The starting design was a 64-residue minibinder that lay against its target, an NlpC/P60 family protein from Aeromicrobium, mainly through its first helix and a loop. All structures and binding effects described here were computed, not measured.

Target sequence: MRFIRLITTAMLAGGLVLGGLAGPGADHADAASKKTAAKALKVAAKQKGDPYRRGGNGPSAFDCSGLVQYSYKKAGKKLSRTSASMLKYKKVSKKHRRAGDILVFLKNGRAYHAALYAGHGKIWEAQRPGTSVKKTKIWSSRYVVRRP

Starting binder: GDDDDDDDEDERRALRILRFAERHPRAFQALLKKYGADENFREPPENEDAFMQELYSLIEEDEA

Computed backbone of the complex, before any changes:
Amino acid sequence: MRFIRLITTAMLAGGLVLGGLAGPGADHADAASKKTAAKALKVAAKQKGDPYRRGGNGPSAFDCSGLVQYSYKKAGKKLSRTSASMLKYKKVSKKHRRAGDILVFLKNGRAYHAALYAGHGKIWEAQRPGTSVKKTKIWSSRYVVRRP
Amino acid sequence: GDDDDDDDEDERRALRILRFAERHPRAFQALLKKYGADENFREPPENEDAFMQELYSLIEEDEA
């Protein structure tokens, strides 16, 4: 039982887990996720102007999910590679989206685009060939939200 | 709204496709290659209707 006690004690020391709502790592994960999300957005912003490249995942050229993956990698969290695979992260409703969440854009069941939510209805994205990394308004309502 | 209903259906379809791709990665990659598509679907596959028909046939066989 010593490992279980260690897990419950050390990891839950984050105060109000109050609830204990979550298992031993959940409070630490949530706190790290907000901090990690802020770092990921700063990384994405630093890539402004970098060219789109099919298959690109950094450090100087990106496709859509490659920018998301790279931004979180530099913030200390490894993500999966494709827009579709990002659907496996925690589902969040559009109403509860927050800065750093992943928007996965869908058409006919195809997860064809992924971007980082930057707050205020805006995203950081590498949209398509011939474009560069930029911050833009959300241009389609057909997306779901995921929180890595 | 209408967008909410479309989002739910598109999400369900996308999760079915993802599940198939995880269960049968070689078959999924072969289908992508056959239709000139990549895993991100950034560009529509060649003959998108035929691609989707063949993909859903494979998914239905897997789910049966």
């Amino acid at each position: 039982m010593r490992f279980i006690r260690l897990i419950t004690t050390a990891m839950l020391a984050g105060g109000l887990v109050l609830g204990g709502l979550a298992g031993p790592g959940a409070d630490h994960a949530d706190a790290a996720s907000k901090k990690t999300a802020a770092k990921a957005l700063k990384v994405a912003a630093k890539q402004k102007g970098d060219p789109y490249r099919r298959g690109g995942n950094g450090p100087s050229a990106f496709d859509c999910s490659g920018l998301v993956q790279y931004s979180y990698k530099k913030a200390g969290k490894k993500l999966s590679r494709t827009s579709a695979s990002m659907l496996k992260y925690k589902k969040v409703s559009k109403k509860h989206r927050r800065a750093g969440d992943i928007l996965v854009f869908l058409k006919n069941g195809r997860a064809y685009h992924a971007a980082l939510y930057a707050g205020h209805g805006k995203i950081w994205e590498a949209q398509r060939p011939g474009t560069s990394v930029k911050k833009t308004k959300i241009w389609s309502s057909r997306y779901v939200v995921r929180r890595p | 709204g209408d967008d909410d209903d479309d989002d739910d259906e598109d999400e369900r379809r996308a999760l079915r496709i993802l599940r198939f791709a995880e269960r049968h990665p070689r078959a999924f990659q072969a289908l992508l290659k056959k239709y000139g598509a990549d895993e991100n679907f950034r560009e529509p596959p060649e003959n998108e209707d035929a691609f989707m028909q063949e993909l859903y046939s494979l998914i239905e066989e897997d789910e049966a």

On the binder's first helix, D7, D10 and E11 formed salt bridges with target K94, R142 and K91/R146, respectively, while L15 and L18 rested against target L87 and A84/S85. In the loop, N40 hydrogen-bonded to target S65 and S83, and F41 lay against target R110 and Y112. E48, on the third helix, also paired with R110.

Once D3N+D7F+N40R was in the sequence, predicted affinity was lower. N3 lost the hydrogen bond to target S141, and F7 traded the K94 salt bridge for contact with target L106 and R142–V144. R40 gave up the bonds to the target's serines, perhaps being too long for that spot.

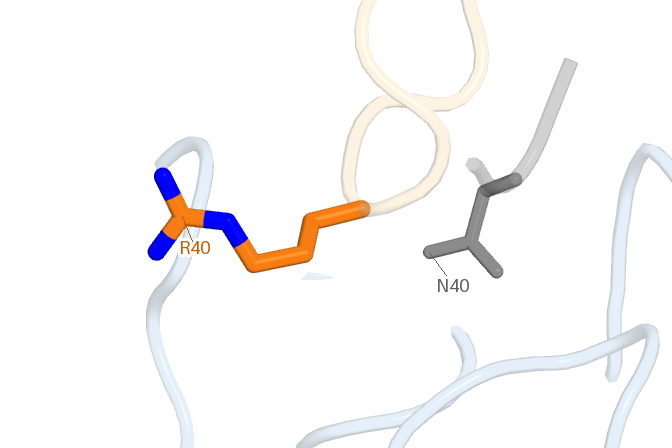
N40R, with the old binder laid onto the new pose and no target residue near enough to draw; close-ups show old side chains gray, new ones orange and target residues blue. Each close-up shows one of several predicted models, with close polar atoms joined by dashes; the discussion ignores those that don't recur across predictions.

R42Q, when placed in the running best, favorably shifted predicted binding and was kept. The arginine had hydrogen-bonded to the backbone of target Q127 but sat near the like charge of R128. Glutamine kept that bond, added bonds to target Y52 and the Y112 backbone, and touched C64. A neutral amide plausibly suited this polar spot.

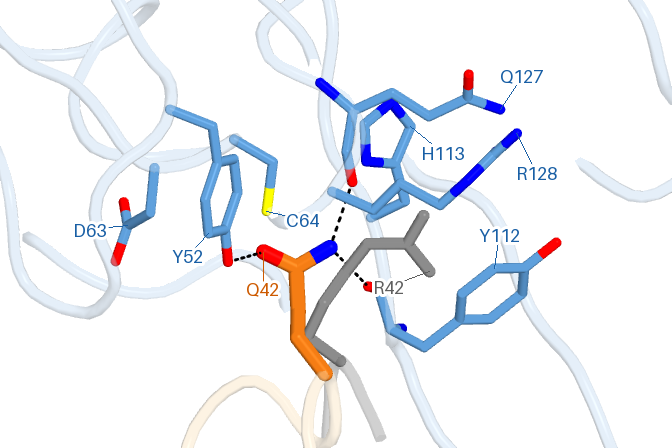
R42Q with target Y52, C64, Y112, Q127 and R128.

With F41L+E43L, predicted affinity improved, and both edits were carried forward. L41 left target Y112 but stayed against R110 and regained a backbone hydrogen bond to it. Position 43 moved from target R54 to R110. Leucines can cover the hydrocarbon stretch of an arginine, which may explain the pair's gain.

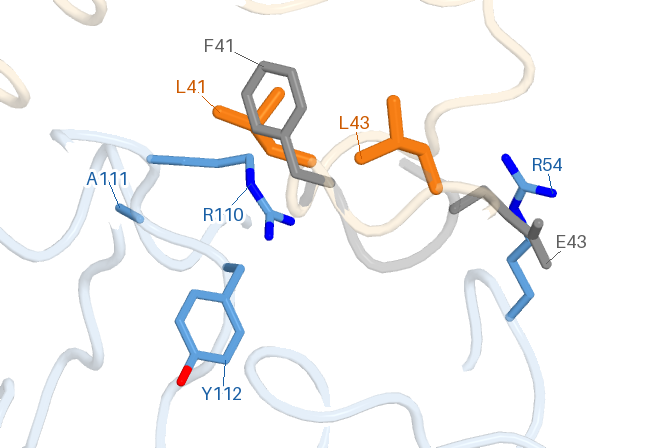
F41L+E43L with target R54, R110 and Y112.

The computed binding verdict for D10N+A37K+L41N was much worse. The mutant could not be placed reliably, so its contacts were unknown. It had removed the charge that paired with target R142, put a lysine beside target R54, and made the leucine against R110 polar.

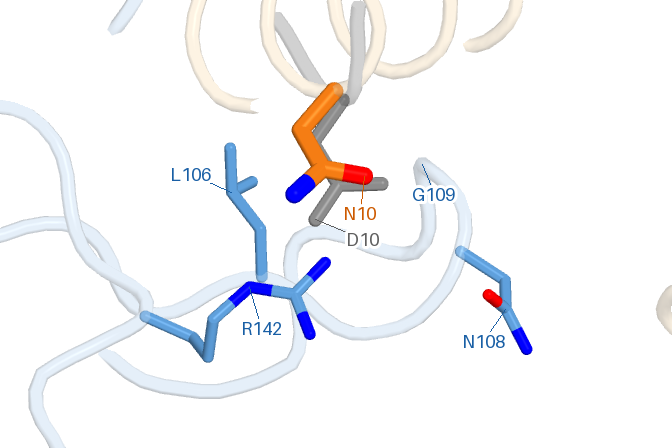
D10N laid onto the earlier pose, with target L106, N108, G109 and R142.

The predicted outcome of A37E+D38E+N40L was a large loss of binding. Positions 37 and 38 both let go of target R54. N40 had hydrogen-bonded to target D63, S65 and S83, which a leucine side chain cannot do, and L40 only grazed target R110 and Y112.

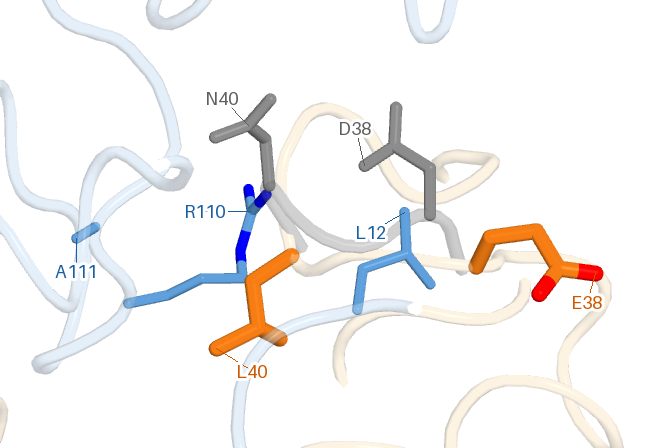
N40L and D38E, with the old binder laid onto the new pose, near target R110 and A111.

With E48Y+M52Y in the binder, modelled affinity was far lower. Y48 hydrogen-bonded to target R110 but lacked the glutamate's salt bridges to K107 and R110. The tyrosine at binder position 52 touched R110, as methionine had, while binder L43 lost that contact. The two rings may have crowded the arginine.

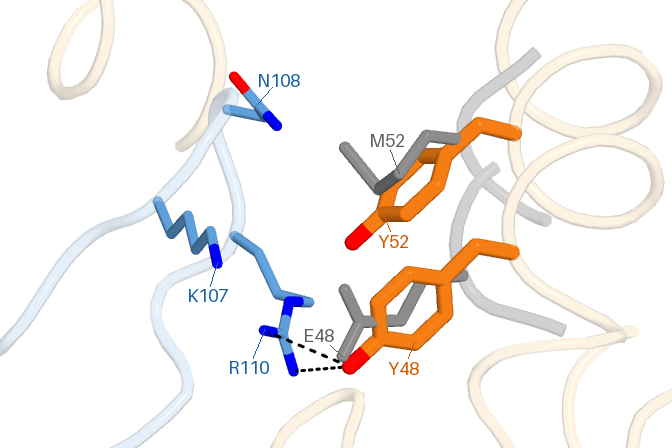
E48Y+M52Y with target K107, N108 and R110.

D7W+F51Y shifted predicted binding sharply for the worse. W7 lay against target S141–Y143 instead of pairing with K94, and Y51 made firmer contact with target R110. As with F7, the added aromatic contact may not have repaid the lost salt bridge.

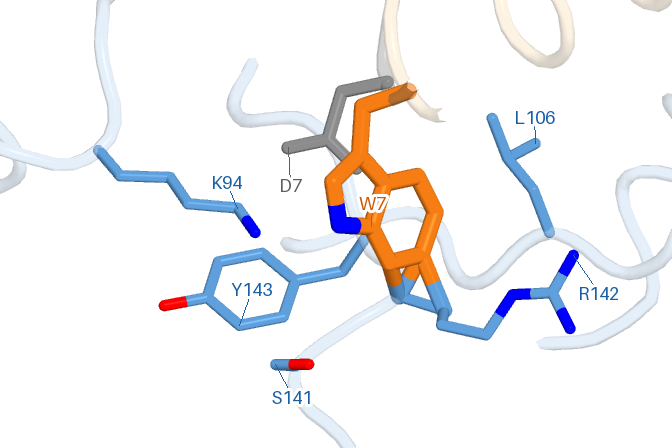
D7W with target K94, S141, R142 and Y143.

For D10W+R13Q+Y56S, predicted affinity worsened greatly, and no trustworthy pose emerged. Binder D10 and Y56 had hydrogen-bonded to the backbone of target N108, and R13 had brushed the same loop. All three edits thus fell on one patch, and their effects could not be separated.

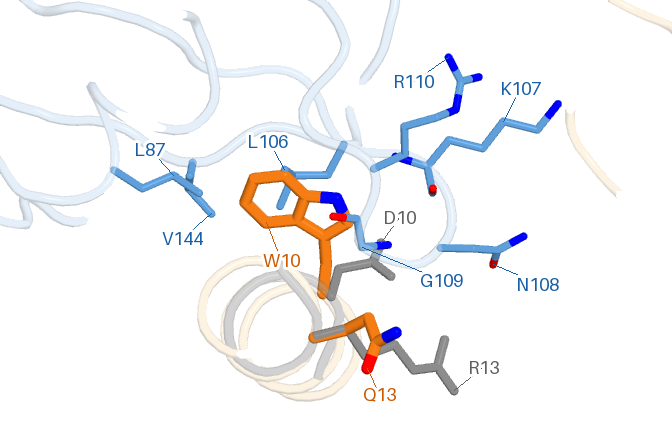
D10W and R13Q laid onto the earlier pose, with target L106–R110.

The verdict on D38W+F51Q was much weaker predicted binding. W38 left target R54, the aspartate's salt-bridge partner, for R110, which Q51 only skimmed. The pose shifted and binder N40 lost its bonds to target S65 and the S83 backbone, suggesting that the loop had been unseated.

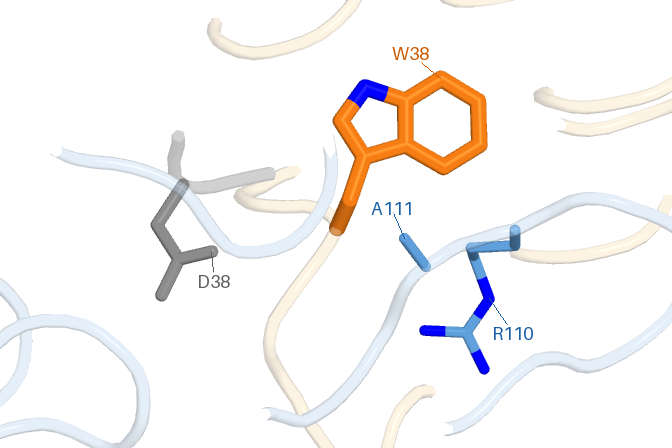
D38W, with the old binder laid onto the new pose, near target R110 and A111.

The outcome of D5M was no real change in predicted binding, and it was not kept. Neither side chain at this position near the N-terminus held a steady contact with the target.

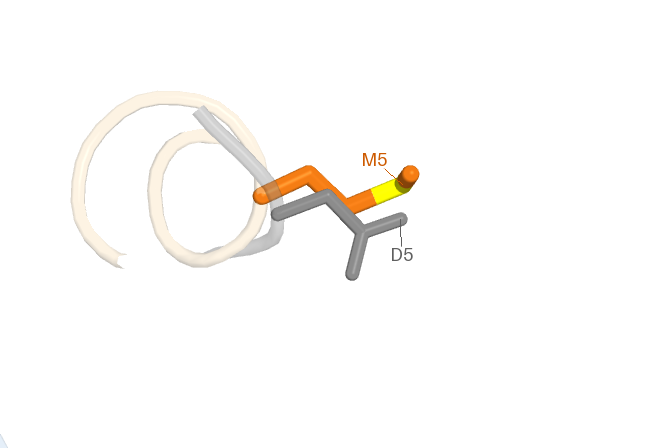
D5M, with no target residue near enough to draw.

Once E22P+L41A was introduced, expected affinity fell steeply. P22 lost the salt bridge to target K88, and binder L18 also came away from that lysine. A41 kept its contact and backbone bond with target R110. Proline may have distorted the first helix, though the smaller alanine could also have contributed.

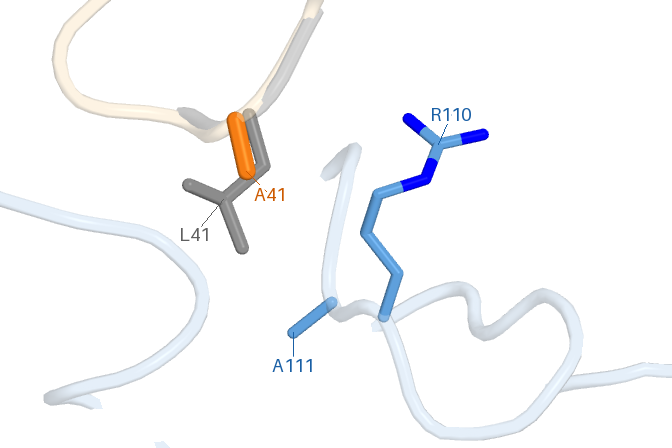
L41A with target R110 and A111.

I17V+E39D+Q42R left predicted binding about where it was, and the running best stayed. V17 loosened contact with target G109, and D39 stayed at the fringe of target T82. The restored R42 bonded to target Y52, H113 and the backbones of Y112 and Q127. Its earlier disadvantage therefore seemed to depend on its surroundings.

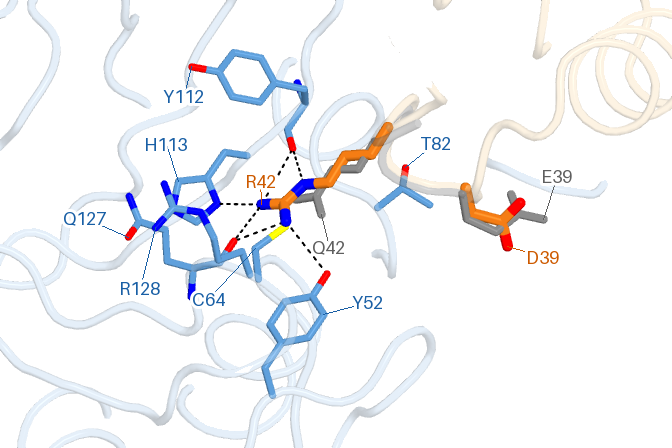
Q42R and E39D with target Y52, T82, Y112, H113 and Q127.

Under L15M+E48M, computed affinity was maintained, and neither edit was kept. M15 reached target L87 more fully. M48 lost the salt bridges to target K107 and R110 but still lay along R110. The charge at 48 thus appeared dispensable, unless M15 had offset its loss.

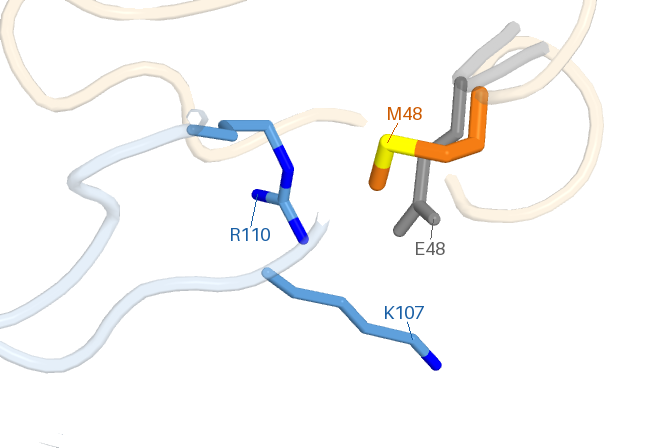
E48M with target K107 and R110.

The binding prediction for D3A was steady, so the running best stood. D3 no longer held its original bond to target S141, and alanine made no lasting contact either.

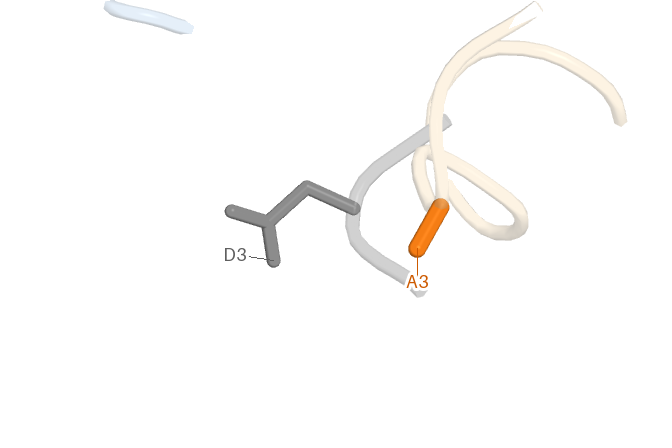
D3A, with the old binder laid onto the new pose and no target residue near enough to draw.

E11Y+I17H+E39D brought a predicted loss of binding. Y11 touched target L87 and K91 and hydrogen-bonded to R146, but gave up the salt bridges to K91 and R146. H17 only grazed target A84 and G109, and D39 remained marginal. Binder D5 and D6 took over the salt bridges, which suggested that this basic patch favored an acidic partner.

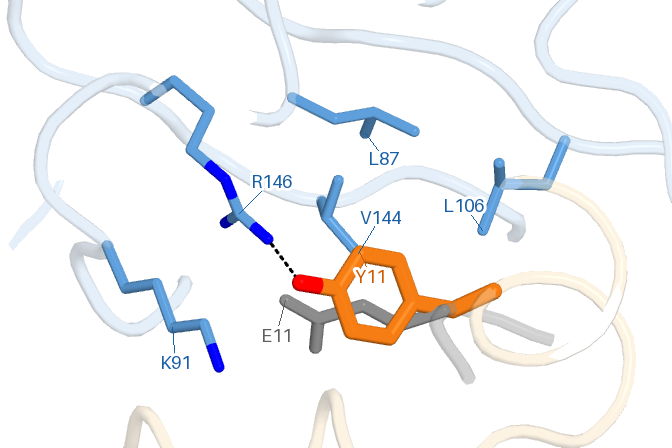
E11Y with target L87, K91, V144 and R146.

With D7Y+N40L in place, predicted affinity was far lower. The mutant had no dependable pose from which to read contacts. It lacked both the acid that paired with target K94 and the amide that bonded to target D63, S65 and S83.

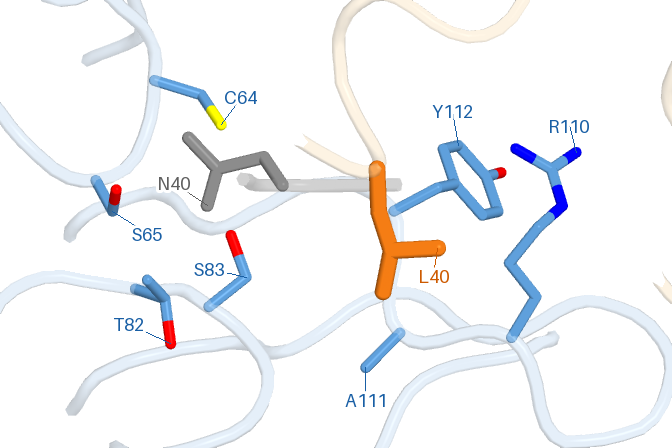
N40L laid onto the earlier pose, with target C64, S65, T82 and S83.

D5M+D10R+E39M shifted predicted binding favorably and became the running best. M5 now touched target N108, M39 lay against target R81 and T82, and binder D2 engaged target K107 and N108. R10 gave up the aspartate's backbone bonds and salt bridge, yet rested against target L106 and R142 despite the like charge. Added nonpolar contact may have outweighed those losses. D5M alone had been neutral, so the gain probably needed at least one of the other edits.

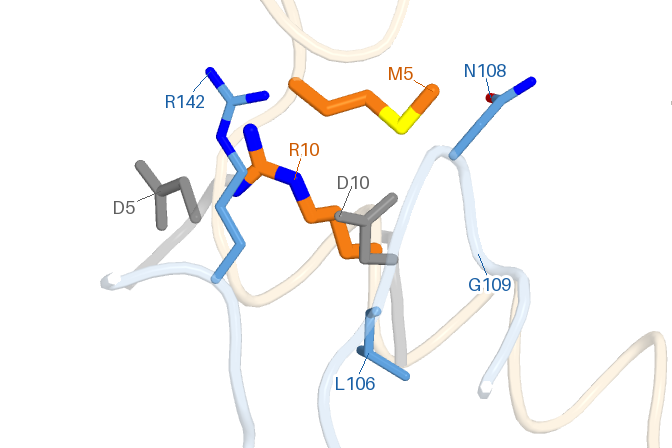
D10R and D5M with target L106, N108, G109 and R142.

After D3S+R10N+N40L, modelled affinity worsened greatly. S3 lost the salt bridge that D3 had formed with target R142. N10 bonded to the backbone of target N108 and G109, but binder D2 lost its hold on K107 and N108. L40 again abandoned the site at target D63, S65 and S83, this time for R110.

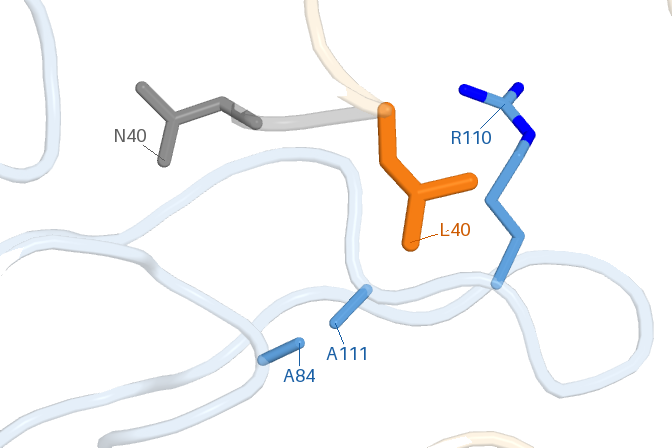
N40L, with the old binder laid onto the new pose, near target A84, R110 and A111.

The best design overall carried R42Q, F41L+E43L and D5M+D10R+E39M. It was predicted to bind far better than the start, with a confidently modelled interface.

Final binder: GDDDMDDDERERRALRILRFAERHPRAFQALLKKYGADMNLQLPPENEDAFMQELYSLIEEDEA

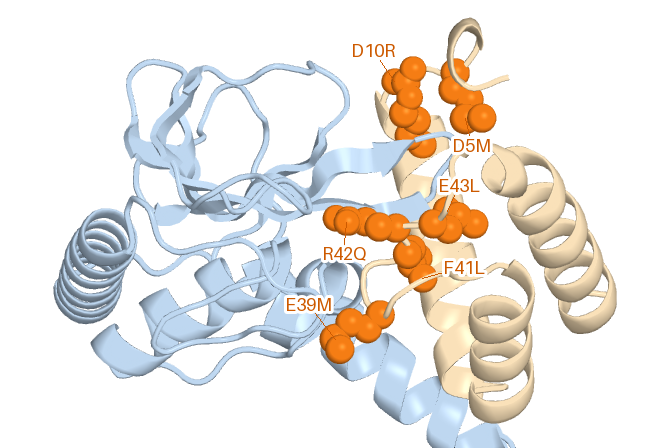
The final complex, target pale blue and binder pale orange, with side chains that differ from the start as orange spheres.

For this target, the predictions favored a polar anchor in the binder's loop. Asparagine at 40 bonded to target D63, S65 and S83, and every mutant with leucine or arginine there fared worse, though always alongside other edits. At 42 they favored a hydrogen-bonding side chain reaching target Y52 and the Y112 backbone. Glutamine there gave the only gain traced to a single edit, although arginine was later tolerated.

The predictions also favored acids at binder 7, 11, 22 and 38, facing target K94, K91/R146, K88 and R54, respectively. Leucines at 41 and 43 suited target R110, and methionine at 39 suited R81 and T82. Position 10 accepted aspartate or arginine, and 48 glutamate or methionine. The changes to avoid, judging from combined edits, were aromatic rings in place of the acids at 7, 10, 11, 38 and 48, asparagine at 10, proline at 22, and any loss of N40.